Interviewer: What is the target, and where is the site?

Designer: It is a Bacillota protein containing a transcriptional coactivator p15 (PC4) C-terminal domain. The site spans several strands and their neighbouring loops.

Interviewer: The target sequence is: MPEIKYEITEHLGVISETARGWTREVNMISWNGREPKVDIRDWSPEHDKMSKGLTFTKDELVELTKIVEKL

The starting binder, a nanobody, is: QVQLVESGGGVVQAGGSLRLSCAASGSIANAFMVAWYRQAPGNVRRLVAAIKGDLGFTNYEDSVRGRFTISRDNAENTVSLQMNSLKPEDTAIYYCNVRFAGRGITGSAQSWGQGTQVTVSS

The two are predicted to dock like this:
């Protein structure tokens, strides 16, 4: 099976530590050479493994911000 | 690509302290992770301590938590490890590691130092 390639083109920040050195992060990631998108997921302590995560367009993040502001 | 050089290792008696320093040849201000690893004889290299992100989320191996403190100084381009209450089990070669974001590199770019020996005698 082809290996999925990714590039962390920009590290935007760490939201929290989720379990023993795993961090929930916001990064710009290019998947398989595609244009970078915002990516939210957990990363292992050595940053060599990742959880499942979600990618967002800029417009989707704008809408997400409006929703979470209701908290 | 930054080059990393560790210093501060040596021989110390159990209960003692050492401070390791890692000097970078260039800026580490944009590194999203800085870390110390160690490799004891006959073992794989393992993470000891790390700082992730701008707010400095720290993580420590359980056996060193409360005894070791990782810090970074972006102005001096250094990463440090203060090691207190040292035990013979802390004997290892200690390596500095720094990770950067960047295009053209699968995953993230890493730089490793060549290591500094810490020997804790009982």
């Amino acid at each position: 099976m082809p290996e999925i390639k990714y590039e962390i083109t920009e590290h935007l920040g760490v939201i929290s530590e989720t379990a023993r050195g795993w961090t929930r992060e916001v990064n710009m990631i290019s998947w398989n050479g595609r244009e970078p998108k915002v990516d939210i997921r957990d990363w292992s302590p050595e940053h060599d493994k990742m959880s499942k995560g979600l990618t967002f367009t800029k417009d989707e993040l704008v809408e997400l911000t409006k929703i979470v502001e209701k908290l | 690509q930054v080059q990393l050089v560790e210093s501060g290792g040596g021989v110390v008696q159990a209960g003692g302290s050492l401070r390791l320093s890692c000097a970078a040849s260039g800026s580490i201000a944009n590194a999203f992770m800085v870390a110390w690893y160690r490799q004891a004889p006959g073992n794989v290299r393992r993470l000891v301590a790390a700082i992730k992100g701008d707010l400095g989320f720290t993580n420590y191996e359980d056996s060193v938590r409360g005894r070791f403190t990782i810090s970074r100084d972006n102005a001096e381009n250094t990463v440090s490890l203060q090691m207190n209450s040292l035990k013979p089990e802390d004997t290892a070669i200690y390596y500095c590691n720094v990770r950067f974001a960047g295009r053209g590199i699968t995953g993230s770019a890493q730089s490793w130092g060549q290591g500094t020996q810490v020997t804790v005698s009982s």

Designer: Numbering is sequential along each chain, with no antibody scheme. All structures and binding effects here are computed, not measured.

Interviewer: In the binder's CDR3, Gly107 makes backbone hydrogen bonds with target Tyr6 and Ile8. Does Gly107→Pro make the association less stable?

Designer: Yes, it is predicted to become less stable. Proline rests against target Tyr6, but the hydrogen bonds disappear. Its missing amide hydrogen and rigid ring probably suit strand pairing poorly.

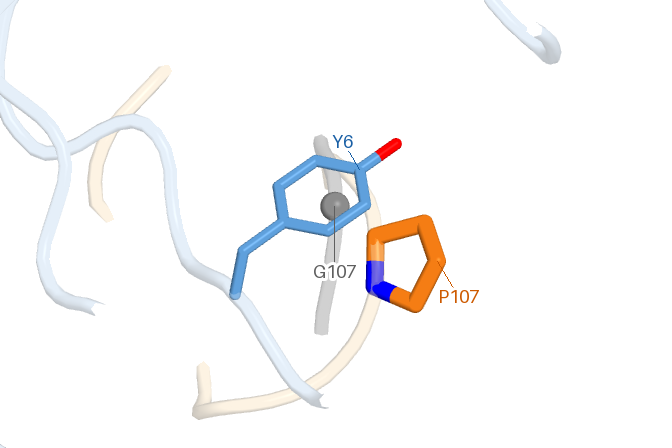
Gly107→Pro beside target Tyr6, with the old side chain gray, the new one orange and target residues blue. Here and below, any dashes link polar atoms that lie close in one sampled model; the text follows the consensus of the predictions, so the two can differ.

Interviewer: In CDR2, Lys52 hydrogen-bonds to target Thr23 and the backbone of Gly21 and Ser44, while binder Phe57 covers target Val14 through Glu17. With Lys52→Val/Phe57→Asp, does the binder hold on any differently?

Designer: Yes, its predicted hold is far weaker, and no reliable pose emerges. Losing both a hydrogen-bond donor and an aromatic surface is a likely cause, though this mutant cannot separate them.

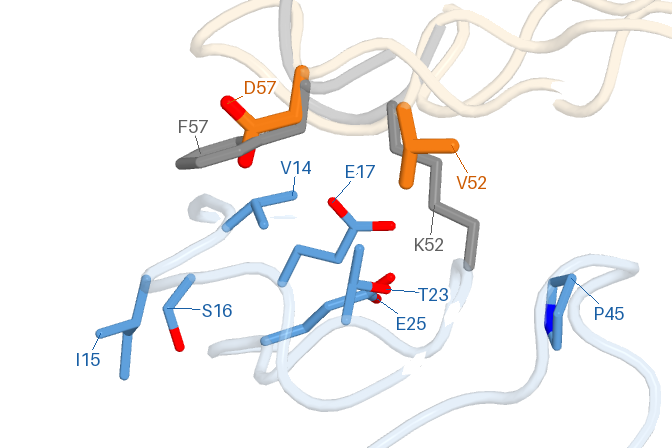
Lys52→Val/Phe57→Asp laid onto the earlier pose, near target Val14 through Glu17, Thr23 and Pro45.

Interviewer: Phe57→Thr alone, against that same target strand: good idea or bad for binding?

Designer: Bad; predicted affinity drops sharply. The binder cannot be placed with confidence, even with its Lys52 intact. Threonine is probably too small to cover the strand as the ring does.

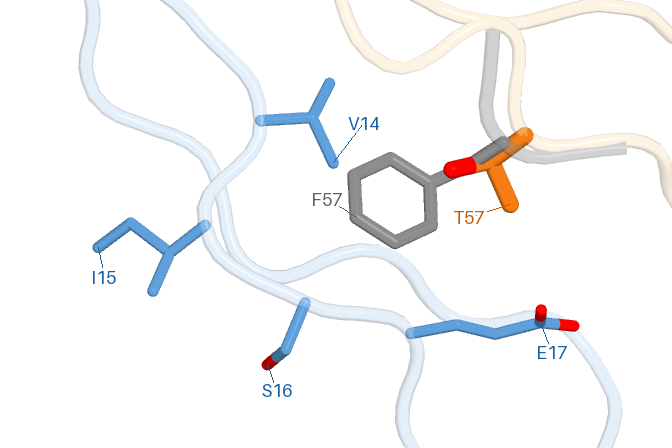
Phe57→Thr with target Val14, Ile15, Ser16 and Glu17.

Interviewer: Would ordering Phe57→Glu, with a longer side chain there, give me a better binder?

Designer: No, a far worse one is predicted, again without a dependable pose. Glutamate offers no flat hydrophobic face, and its charge may also repel target Glu17.

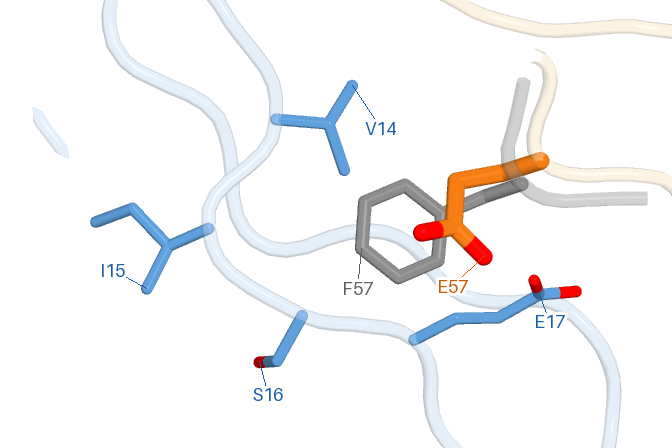
Phe57→Glu with target Val14 through Glu17.

Interviewer: Asp54 in CDR2 has no steady contact with the target. Does Asp54→Asn destabilize the association?

Designer: Yes, computed stability falls steeply, and the pose becomes uncertain. The contacts don't explain this. The starting design remains the best so far.

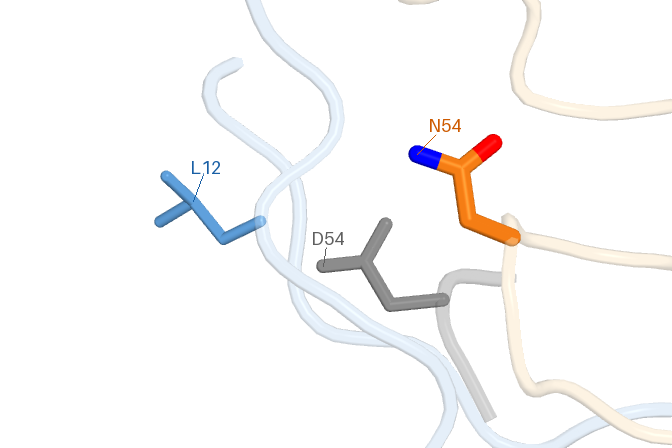
Asp54→Asn laid onto the earlier pose, with target Leu12.

Interviewer: Arg99 in CDR3 lies against target His47 and hydrogen-bonds to the backbone of target Glu46. If we swap in Arg99→Lys, does the hold change?

Designer: Yes, the binder is predicted to hold on better, making this the best design so far. Lysine keeps the contact with target His47 but loses the hydrogen bond, so contacts alone don't account for the gain. Its smaller charged tip may simply fit more easily.

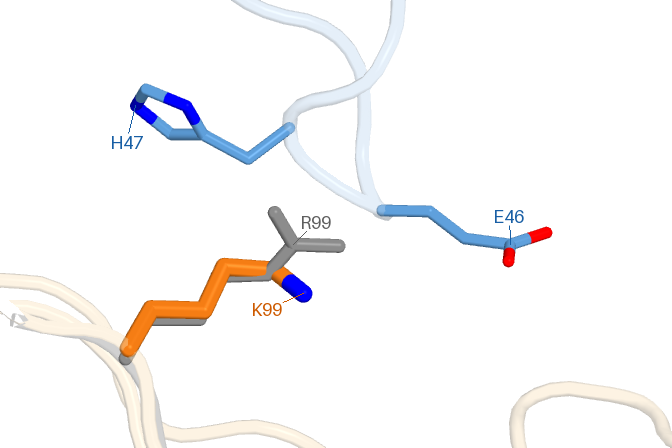
Arg99→Lys with target Glu46 and His47.

Interviewer: With Lys99 carried forward, CDR2's Gly53 grazes target His11 and Val14, and CDR3's Gly104 grazes target Glu7. Is Gly53→Asn/Gly104→Arg a good idea or a bad one?

Designer: A bad one; predicted binding drops. Asn53 settles against target Val14 and Arg104's backbone hydrogen-bonds to target Glu7, but binder Gly107 loses its backbone bond to target Tyr6. Either glycine may allow a loop shape that larger residues disturb.

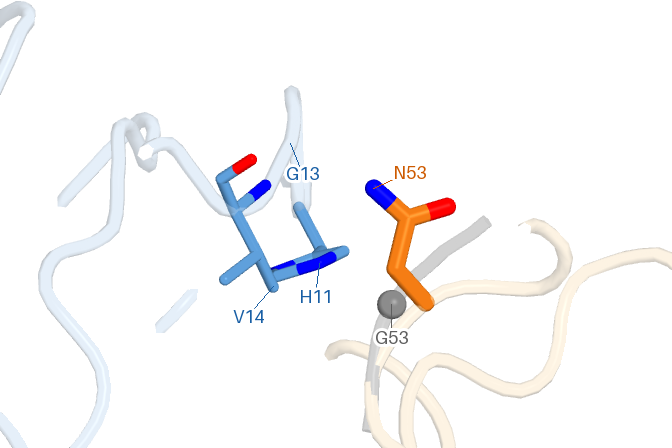
Gly53→Asn with target His11, Gly13 and Val14.

Interviewer: In CDR3, Lys99 touches target His47, while Ala109 has no lasting contact. Would Lys99→Arg/Ala109→Ser be a better binder to order?

Designer: No, it is expected to be worse. Arg99 hydrogen-bonds to the backbone of target Glu46 and His47, binder Thr106 gains a backbone bond to target Tyr6, and Ser109 stays unengaged. Serine's effect isn't isolated, but the result fits the earlier preference for lysine. Extra hydrogen bonds need not improve a design.

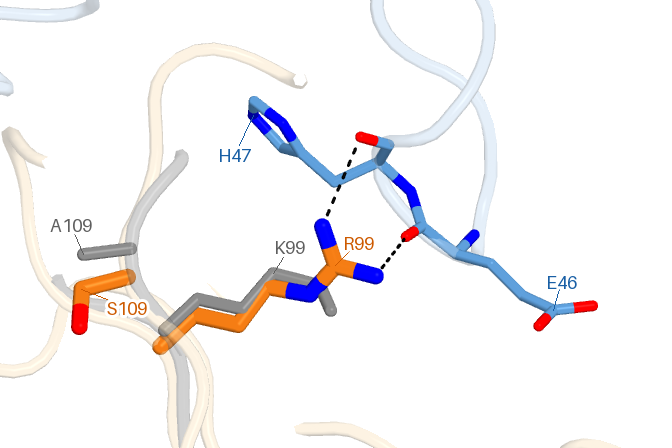
Lys99→Arg/Ala109→Ser with target Glu46 and His47.

Interviewer: In CDR2, Leu55 has no steady partner and Asn59 sits against target Gly21. Does Leu55→Met/Asn59→Arg make the complex less stable?

Designer: Yes, modelled stability falls. Met55 finds no partner either, Arg59 contacts target Arg20 and Gly21, and binder Phe32 reaches target Ile8. Bringing two positively charged arginines together may outweigh the added packing.

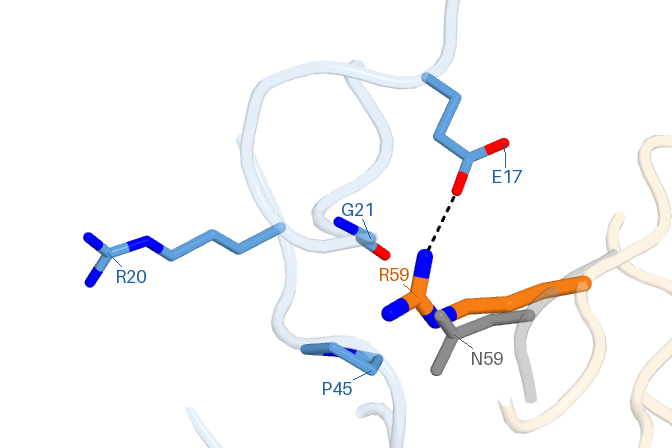
Asn59→Arg with target Glu17, Arg20, Gly21 and Pro45.

Interviewer: Back in CDR3, Gly104 brushes target Glu7 and Gly107 pairs with the backbone of target Tyr6. Does Gly104→Tyr/Gly107→Trp alter the binder's grip?

Designer: Yes, the predicted grip loosens. Tyr104's backbone hydrogen-bonds to target Glu7, but Trp107 makes no consistent contact. The added bulk probably keeps the loop from lying closely along the strand.

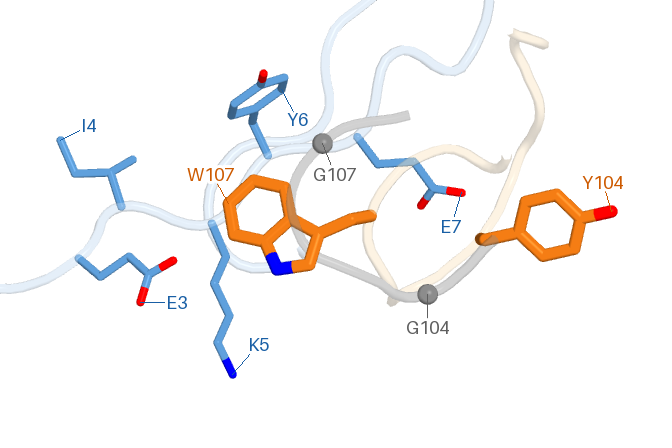
Gly104→Tyr/Gly107→Trp near target Glu3 through Glu7, with the old binder laid onto the new pose.

Interviewer: Binder Phe57 now covers target Val14, Ser16 and Glu17, and binder Gly107 still pairs with target Tyr6. Phe57→Ser/Gly107→Thr: good or bad for binding?

Designer: Bad, with a large predicted drop. Ser57 retains only target Glu17, and Thr107 disengages. Binder Lys52 shifts a hydrogen bond from the backbone of target Trp43 to that of Pro45, and meets target His47. Both substitutions plausibly contribute, since each position also suffers when changed alone.

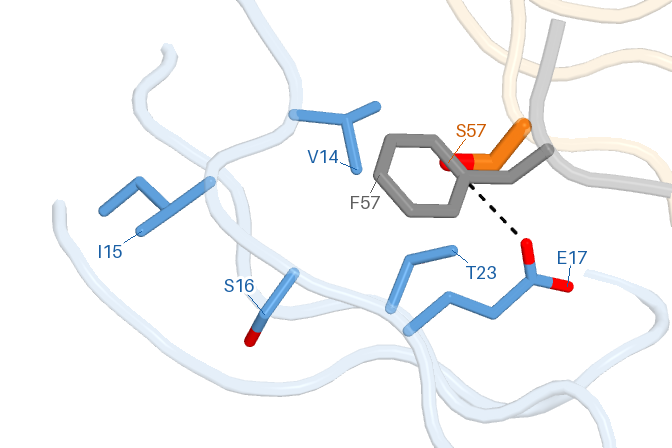
Phe57→Ser with target Val14 through Glu17 and Thr23.

Interviewer: In CDR1, Phe32 lies against target His11 and His47, and Met33 against target Glu46. Would ordering Phe32→Asn/Met33→Lys improve on what I have?

Designer: No, the prediction is a much worse binder with no trustworthy pose. Lysine near a glutamate looks attractive, but any such benefit apparently cannot replace the aromatic and methionine packing. Which loss matters more is unresolved.

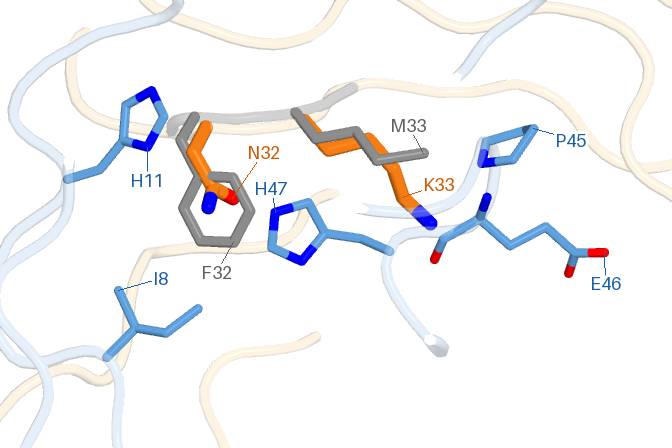
Phe32→Asn/Met33→Lys laid onto the earlier pose, near target His11, Glu46 and His47.

Interviewer: CDR2's Thr58 only skims target Glu17, as CDR3's Gly104 does target Glu7. Is the association less stable with Thr58→Gly/Gly104→Asp?

Designer: Yes, it is computed to be less stable. Neither new residue keeps a contact. Binder Leu55 and Asn59 reach target Glu17, and Asn59 bonds to the backbone of target Ala19. However, binder Phe57 leaves target Val14 and Ser16, and binder Lys52 loses its bond to target Trp43. Glycine may loosen CDR2, and aspartate may be unwelcome near target Glu7.

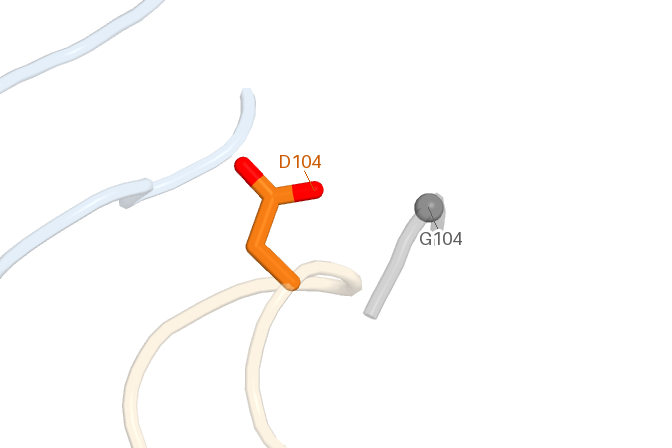
Gly104→Asp, with the old binder laid onto the new pose and no target residue close enough to draw.

Interviewer: CDR2's Leu55 still lacks a steady contact, and CDR3's Ser108 just reaches target Ile8. If we swap in Leu55→Arg/Ser108→Val, does the binder hold on differently?

Designer: Yes, its predicted hold improves, and this becomes the best design so far. Arg55 hydrogen-bonds to the backbone of target Ile15, and Val108 lightly touches target Tyr6, Ile8 and His47, although binder Lys52 gives up its bond to target Trp43. The gain could come from arginine's reach, valine's preference for an extended backbone, or both.

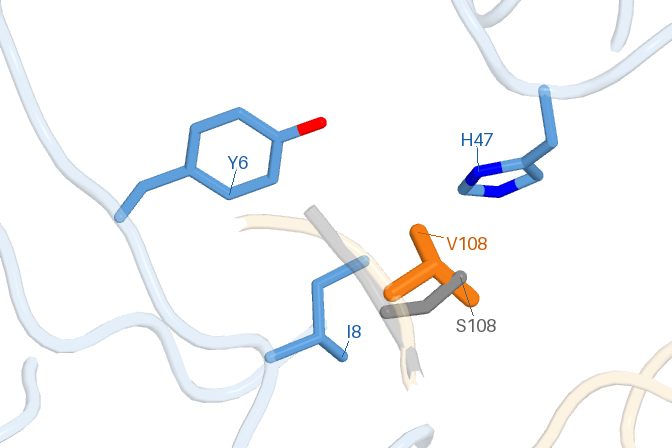
Ser108→Val with target Tyr6, Ile8 and His47.

Interviewer: In that design, binder Lys52 hydrogen-bonds to target Gly21, Thr23 and Ser44 and leans on target Pro45. Is Lys52→Ser a good move or a bad one?

Designer: A bad one; predicted binding falls a long way. Ser52 scarcely reaches target Val14 and Thr23, and the binder's framework Tyr37 loses its hydrogen bond to target Glu46. Serine seems too short to bridge the target's loops as lysine does.

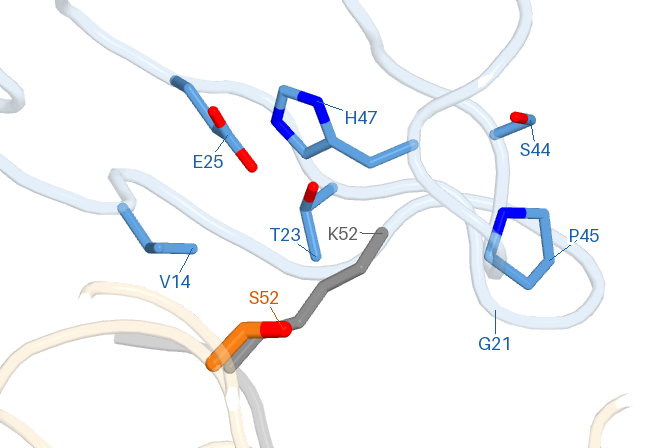
Lys52→Ser with target Val14, Gly21, Thr23, Ser44 and Pro45.

Interviewer: Binder Val108 makes only glancing contact with target Tyr6, Ile8 and His47. Would ordering Val108→Gln get me a better binder?

Designer: No, an equivalent one is predicted, so valine stays. Glutamine hydrogen-bonds to target Tyr6 and His47 and rests against Ile8, while binder Thr106 loses contact with target Lys5. The new bonds may only repay that loss and the cost of taking a polar group out of water.

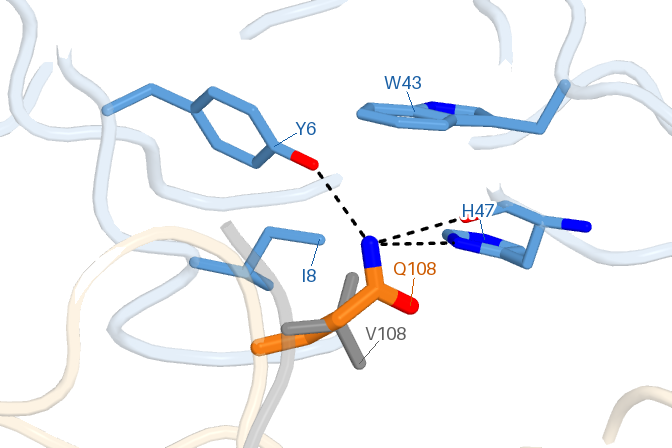
Val108→Gln with target Tyr6, Ile8, Trp43 and His47.

Interviewer: The binder's backbone now bonds to target Glu7 through Gly104, and to target Tyr6 and Ile8 through Gly107. Does Gly104→Glu/Gly107→Asp reduce stability?

Designer: Yes, the modelled association is far less stable. Glu104 hardly meets target Glu7, Asp107 has no steady contact, and binder Thr106 leaves target Lys5. Lost strand pairing is a likely cause, perhaps compounded by repulsion from target Glu7.

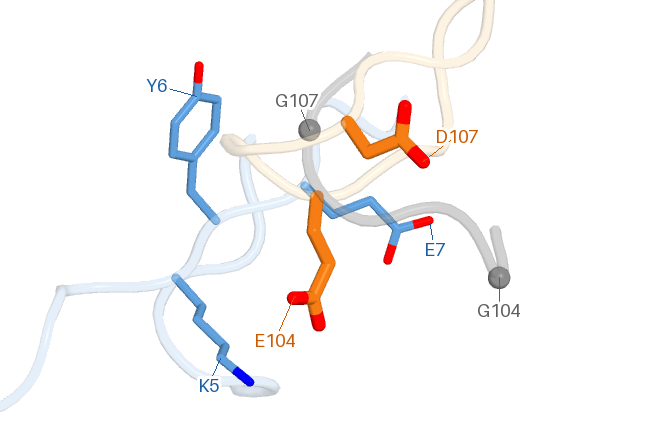
Gly104→Glu/Gly107→Asp near target Lys5, Tyr6 and Glu7, with the old binder laid onto the new pose.

Interviewer: In CDR3, Gly102 pairs with the backbone of target Ile8, and Thr106 rests on target Lys5. Does Gly102→Ser/Thr106→Arg change the hold?

Designer: Not really; the predicted hold is about the same, and neither substitution is kept. Ser102 preserves the backbone bond. Arg106 forms a salt bridge with target Glu3 but lies against the positively charged target Lys5, so attraction and repulsion may cancel.

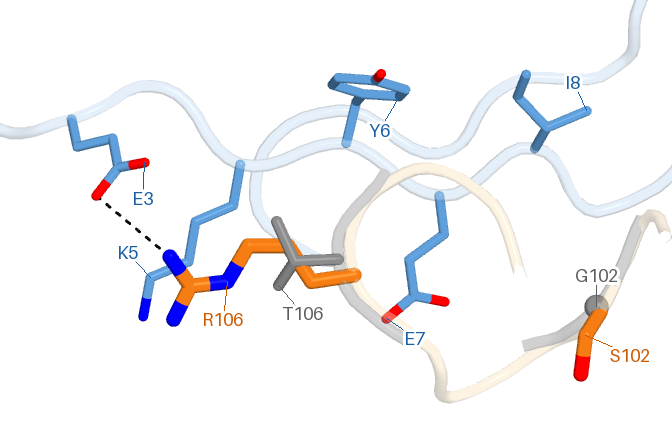
Gly102→Ser/Thr106→Arg with target Glu3, Lys5 and Ile8.

Interviewer: Which design is best overall?

Designer: The one carrying Leu55→Arg/Arg99→Lys/Ser108→Val. It is predicted to bind far better than the start, with moderate confidence in the modelled interface.

Its sequence is: QVQLVESGGGVVQAGGSLRLSCAASGSIANAFMVAWYRQAPGNVRRLVAAIKGDRGFTNYEDSVRGRFTISRDNAENTVSLQMNSLKPEDTAIYYCNVKFAGRGITGVAQSWGQGTQVTVSS

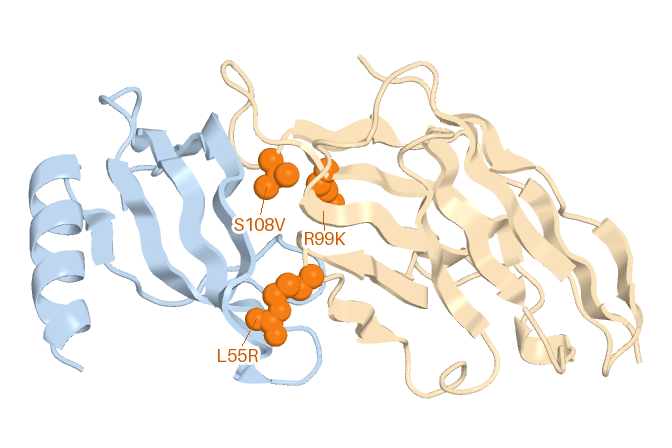
The whole final complex, with the target pale blue, the binder pale orange and side chains that differ from the start as orange spheres.

Interviewer: What does this target want from a binder?

Designer: In CDR2, the predictions favor aromatic Phe57 over the target strand from Val14 to Glu17, and the long hydrogen-bond donor Lys52 between the target's loops. They also favor keeping binder Asp54, for reasons the contacts don't reveal, and CDR1's hydrophobic Phe32 and Met33, tested only together. The framework adds Tyr37 and Leu47 against target Glu46, and a salt bridge from Asp62 to target Arg20, though no mutant tests these.

In CDR3, they favor a backbone free to pair with target Tyr6 and Ile8, with glycine at binder position 107 and lysine over arginine at 99. Glycine also looks safest at 104, although it is never changed alone. The binder's Arg55 and Val108 help as a pair, and glutamine serves about equally at 108.

They argue against small or acidic replacements for Phe57, shortening Lys52, and putting proline, bulk or negative charge at Gly107. Positive charge beside target Arg20 or Lys5 also calls for caution, even when it brings new contacts.